Biochemist: The target is the iron-binding protein IscA/HesB from Orientia tsutsugamushi.

Target sequence: MSNSKFNITISDTVYKRIHELNEEANEQQPLMLRIRVDAGGCSGFIYEYDLVMEYEPGDFIAEKDNAIVVIDSLSQNFINGAIIEYIEELGRSYFKITNPAAQAKCGCGNSFAL

Starting minibinder: QPSRVRVRLSLTERARLRRRLREHGFRPRMRQSGDTLTIAIDRESDAPVTIFVGGYEFVFYREDGVWRARAFPLQ

Structural biologist: Every structure and every effect on binding here comes from computation, not from measurement.

Biochemist: Take T12I with R18H. Binder Thr12 rests against target Leu21, Glu24 and Ala25, while Arg18, on the same binder helix, forms a salt bridge with target Asp50. Does binding survive intact?

Structural biologist: Yes, it is predicted to stay about level, so the starting design remains the running best. Ile12 touches the same residues, and His18 has no lasting contact. One change may offset the other.

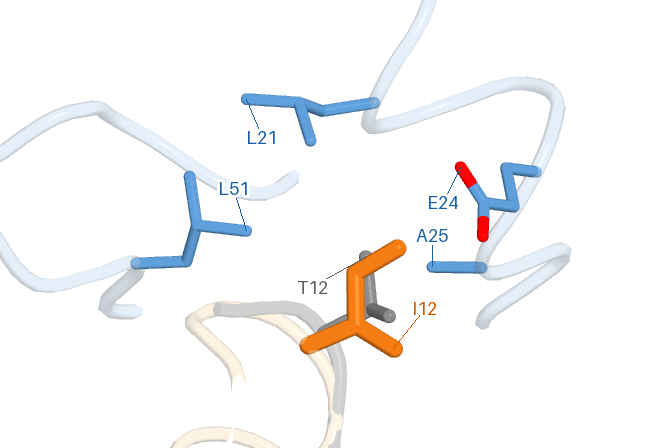
T12I beside target Leu21, Glu24 and Ala25, with the old side chain gray, the new one orange and target residues blue. In every panel, a dashed line is a polar contact in that particular model; some don't hold up in repeat predictions, and the text doesn't count them.

Biochemist: At those same positions, T12V with R18K: good idea or bad idea?

Structural biologist: Good idea; predicted affinity rises, making this the running best. Val12 keeps threonine's partners. Lys18 bridges to target Asp50 and adds a hydrogen bond to the Leu51 backbone. Binder Arg16 also bonds to the target's Glu24 backbone, though binder Leu11 loses target Leu21. The extra bonds or valine's nonpolar surface may help, but their effects can't be separated.

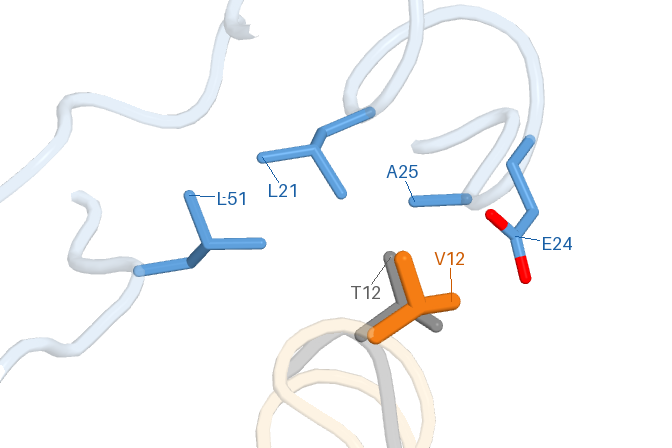
T12V beside target Leu21, Glu24 and Ala25.

Biochemist: How is binding affected by L11A with R16S? Binder Leu11 lies against target Tyr49, Asp50 and Leu51, and Arg16 makes that backbone bond.

Structural biologist: Very negatively in the prediction, which finds no reliable binding arrangement. Shortening both side chains probably sacrifices packing and the hydrogen bond.

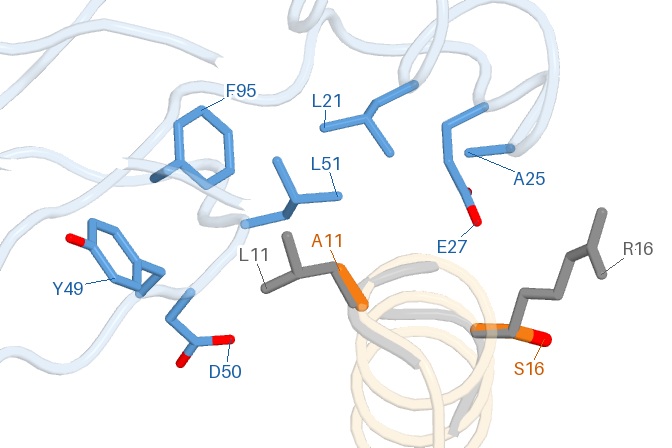
L11A and R16S overlaid on the earlier pose, near target Ala25, Tyr49 and Leu51.

Biochemist: Does binding survive L11F with R14A? Binder Arg14, a helical turn from Leu11, hydrogen-bonds to the target's Tyr49 backbone.

Structural biologist: Yes, modelled binding is about the same, and the running best stays. Ala14 loses contact, while Phe11 reaches target Leu21 and Leu33 too. The binder shifts, and its Lys18 picks up the Tyr49 backbone bond, which may compensate.

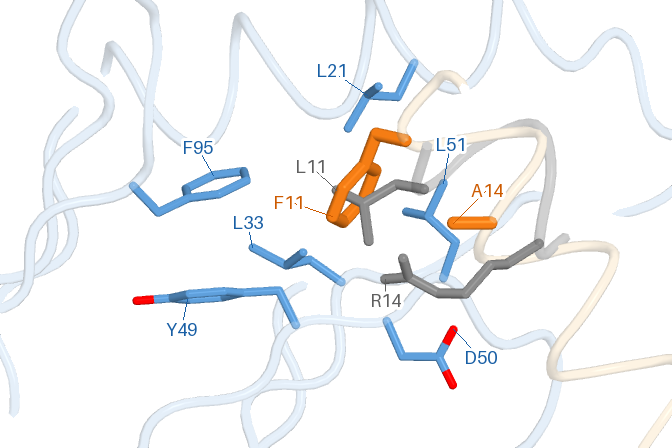
L11F and R14A near target Leu21, Leu33 and Tyr49.

Biochemist: And L11R with R14Y, replacing the same contacts along the target's Tyr49 strand: good idea or bad?

Structural biologist: Bad; predicted binding drops sharply, with no trustworthy placement of the binder. Putting a charge into a largely nonpolar site could be costly, as could losing binder Arg14.

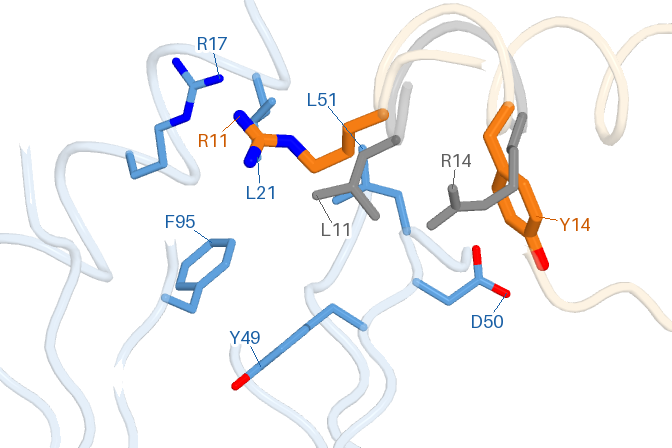
L11R and R14Y overlaid on the earlier pose, near target Leu21, Tyr49 and Asp50.

Biochemist: Ser33, on the binder's second strand, has no stable partner. How does S33R affect binding?

Structural biologist: Positively, by prediction, and it joins the running best. Arg33 forms salt bridges with target Asp38 and Glu48 and a hydrogen bond to the Ala39 backbone. The longer side chain seems to reach a patch that serine cannot.

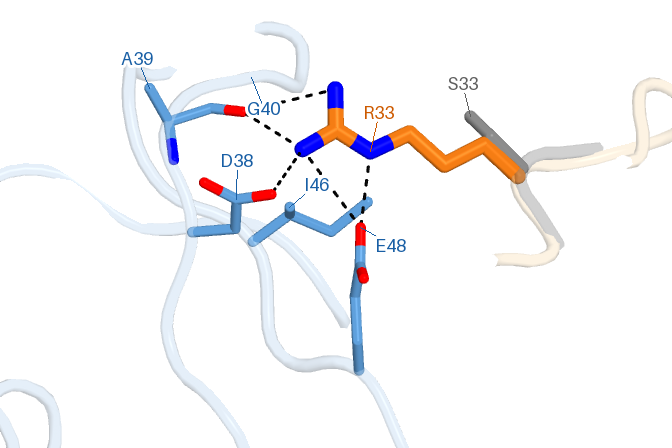
S33R near target Asp38, Ala39 and Glu48.

Biochemist: Does binding come through L11F alone intact? The leucine still sits against target Tyr49, Asp50 and Leu51.

Structural biologist: No, it is expected to weaken. Phe11 again adds target Leu21 and Leu33, but the binder moves. Despite new salt bridges, its Arg14 and Arg16 lose their backbone bonds and its Val12 leaves target Leu21. The ring may displace the helix.

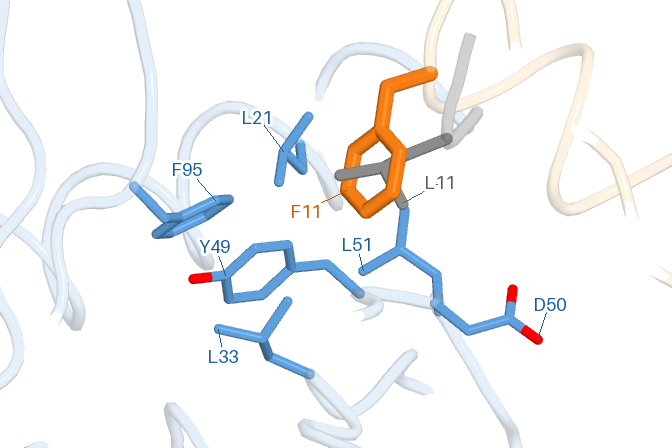
L11F near target Leu21, Leu33 and Tyr49.

Biochemist: Is R16Q with R31N a good idea? Binder Arg16 bonds to the target's Glu24 backbone; binder Arg31 pairs with target Asp38 and leans on Glu48.

Structural biologist: No, computed binding drops. Gln16 only grazes target Glu27, and Asn31 scarcely reaches Asp38 and Glu48. Lost length and charge are plausible causes at either position.

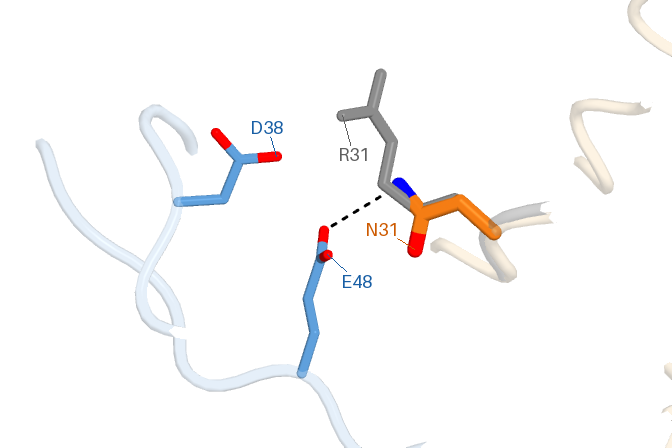
R31N near target Asp38 and Glu48.

Biochemist: How does binding respond to L11Y with R14Y? Both old residues meet the target's Tyr49 strand, where binder Arg14 has its backbone bond and a bridge to Asp50.

Structural biologist: Predicted binding is far poorer, and no convincing complex emerges. Two bulky rings may fit badly here, and tyrosine cannot replace arginine's charge.

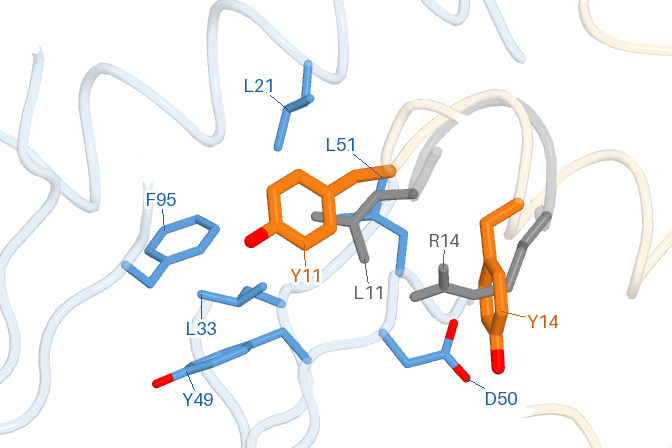
L11Y and R14Y near target Tyr49, Asp50 and Leu51.

Biochemist: Does binding survive R31D with R33E? Both arginines engage target Asp38 and Glu48.

Structural biologist: No, it weakens greatly in the model, leaving the binder's position uncertain. The acidic patch probably repels the new carboxylates.

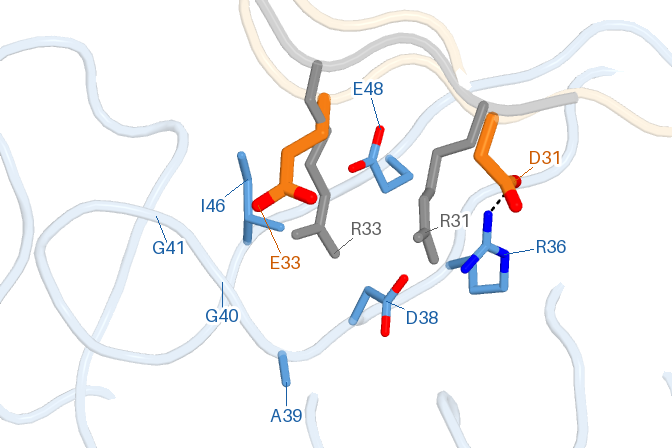
R31D and R33E near target Asp38 and Glu48.

Biochemist: Arg70, on the binder's sixth strand, makes no regular contact with the target. R70D: good idea or bad?

Structural biologist: Neither, really. Predicted binding holds steady, and the substitution isn't kept. Asp70 has no target partner either, so this charge reversal is probably too remote to matter.

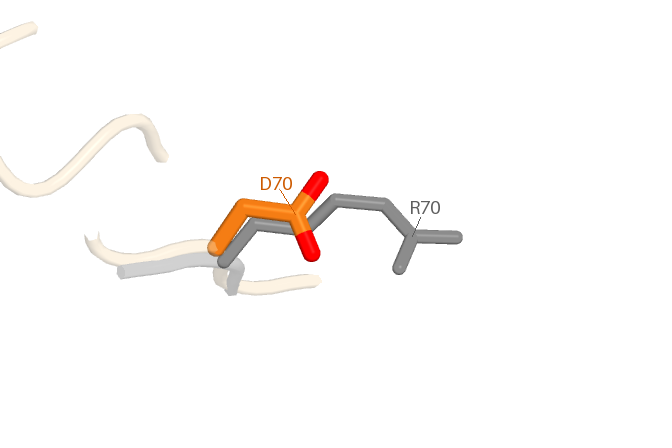
R70D, with no target residue close enough to draw.

Biochemist: What do V12R and M30H together do to binding? Binder Val12 nestles against target Leu21, Glu24 and Ala25; binder Met30 just brushes target Asp50.

Structural biologist: They hurt it badly, according to the prediction, and no dependable pose remains. Arginine may be too long and charged for valine's site, though M30H could contribute.

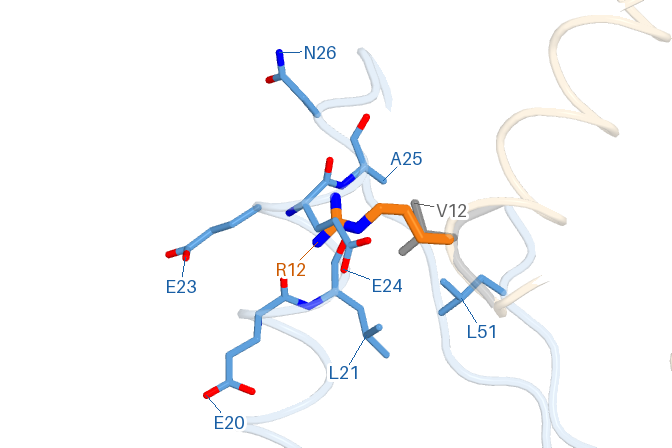
V12R overlaid on the earlier pose, near target Leu21, Glu24 and Ala25.

Biochemist: Does binding survive R33I, which replaces the arginine bonded to target Asp38, Glu48 and Ala39?

Structural biologist: Yes, essentially intact in the model, though the running best keeps Arg33. Ile33 only skims target Ile46 and Glu48. The contacts don't explain this, and they caution against crediting the earlier gain to salt bridges alone.

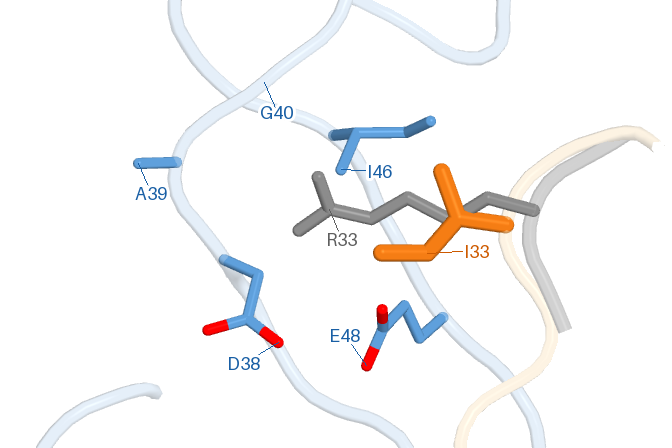
R33I near target Asp38, Ile46 and Glu48.

Biochemist: R16K with R33K changes the arginines facing target Glu24 and the Asp38 patch. Good idea or bad?

Structural biologist: Bad; expected affinity falls. Lys16 makes only glancing contacts, and Lys33 keeps the bond to target Ala39 without the salt bridges. Binder Arg31 also leaves target Glu48 and sits near the like-charged target Arg36. Arginine's reach and branched hydrogen-bonding group may matter beyond its charge.

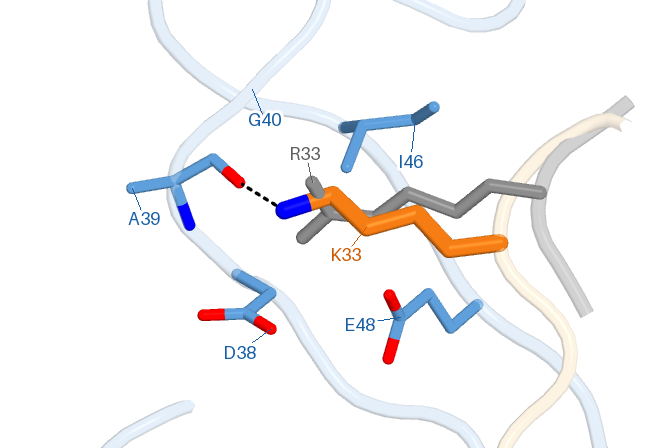
R33K near target Asp38, Ala39 and Glu48.

Biochemist: How is binding affected by R14A with K18R? Both old residues bridge to target Asp50, and they bond to the backbones of Tyr49 and Leu51, respectively.

Structural biologist: The predicted loss is large. Arg18 preserves lysine's contacts, but Ala14 holds nothing, and binder Arg31 again approaches target Arg36. I suspect the missing Arg14, although it isn't isolated here, and its loss is tolerated in the shifted pose with Phe11.

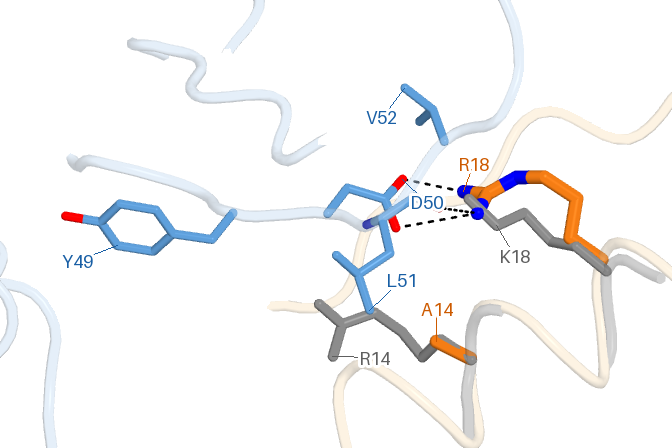
R14A and K18R near target Tyr49, Asp50 and Leu51.

Biochemist: Does binding withstand V12K alone, at the contact with target Leu21, Glu24 and Ala25?

Structural biologist: No, computed binding is far weaker, with no well-defined complex. Despite the nearby glutamate, this site seems to prefer a compact, uncharged side chain.

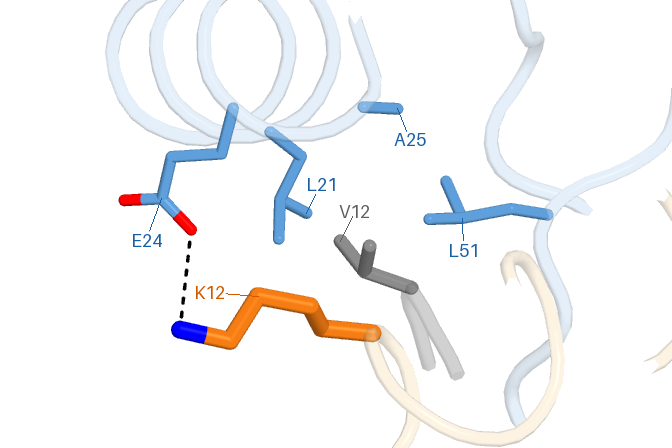
V12K near target Leu21, Glu24 and Ala25.

Biochemist: Binder Lys18 holds target Asp50 and the Leu51 backbone. Is K18L a good idea or a bad one?

Structural biologist: A bad one; predicted binding drops. Leu18 finds no lasting partner, presumably because its hydrocarbon side chain can make neither polar interaction.

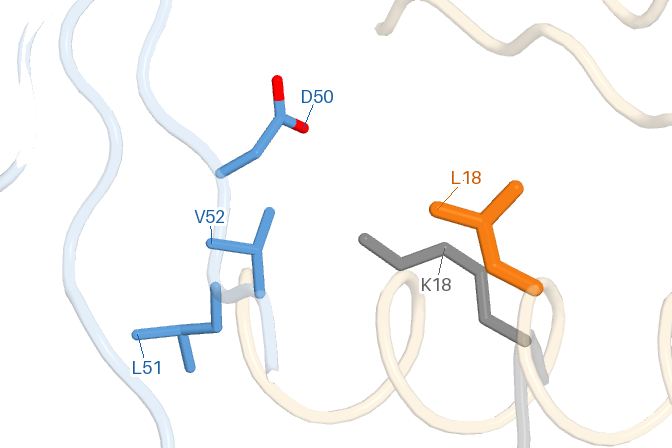
K18L near target Asp50, Leu51 and Val52.

Biochemist: How does binding fare with V12I and R19E? Binder Val12 touches the target's Leu21 helix, and binder Arg19 lies against target Glu27 in a salt bridge.

Structural biologist: Much worse, in the prediction. Ile12 retains valine's partners, Glu19 touches target Glu27 and Met53, and binder Arg20 gains a bridge to Glu27. Since isoleucine appears tolerated earlier, repulsion between the glutamates is the likelier cause.

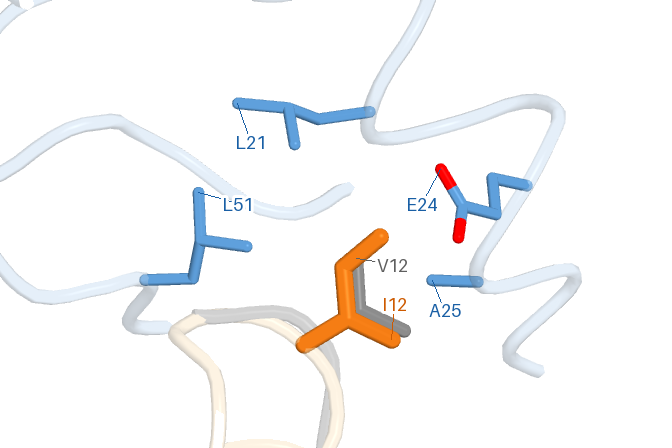
V12I near target Leu21, Glu24 and Ala25.

Biochemist: Does binding survive R19L with I41V? Binder Arg19 has that bridge to target Glu27; Ile41, in a binder loop, has no consistent target contact.

Structural biologist: Yes, and it is predicted to improve, so both are kept. Leu19 lies against target Glu27 and Met53. Binder Arg20 takes over the Glu27 bridge, while binder Arg22 touches Met53 and pairs with target Glu54. Leucine plausibly adds nonpolar packing while its neighbors handle the charges, though a contribution from I41V can't be excluded.

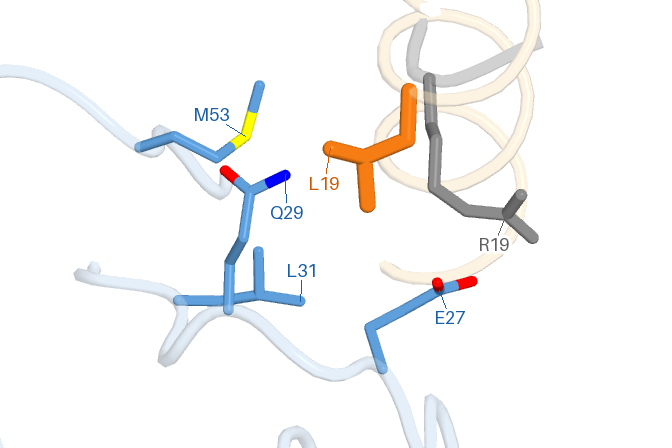
R19L near target Glu27, Leu31 and Met53.

Biochemist: Which design is best overall?

Structural biologist: That one, carrying T12V, R18K, R19L, S33R and I41V. It is predicted to bind far better than the start, with a confidently modelled interface.

Final sequence: QPSRVRVRLSLVERARLKLRLREHGFRPRMRQRGDTLTIAVDRESDAPVTIFVGGYEFVFYREDGVWRARAFPLQ

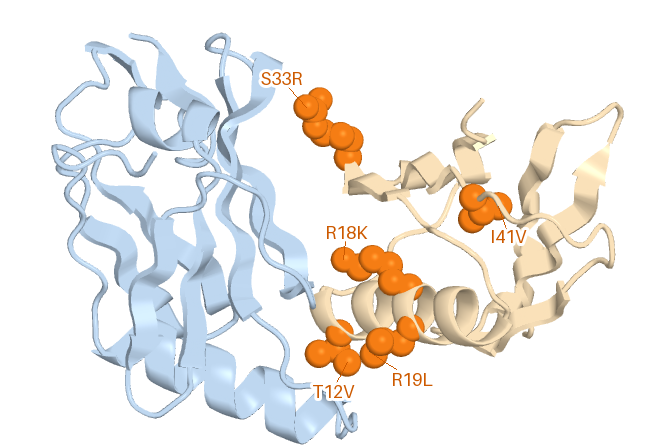
The final complex, with the target pale blue, the binder pale orange and side chains that differ from the start as orange spheres.

Biochemist: So what does this target want from a binder?

Structural biologist: The predictions favor a helix with modestly sized nonpolar side chains bordered by positive ones. Binder Leu11 and Ala15 cover the target strand around Leu51, Val12 fits against the target's Leu21 helix, and Leu19 meets target Met53. Binder Arg14 and Lys18 hold target Asp50 and the adjacent backbone, while binder Arg16, Arg20 and Arg22 reach the target's Glu24 backbone, Glu27 and Glu54. On the binder's strand, arginines at 31 and 33 suit target Asp38 and Glu48, although isoleucine does about as well at 33.

They disfavor long, charged side chains at binder position 12, leucine at 18, and phenylalanine alone at 11. From paired substitutions, and so less certainly, they also argue against alanine, arginine or tyrosine at 11, replacing the arginines at 14, 16 and 31, and placing acids at 19, 31 or 33, opposite the target's own carboxylates.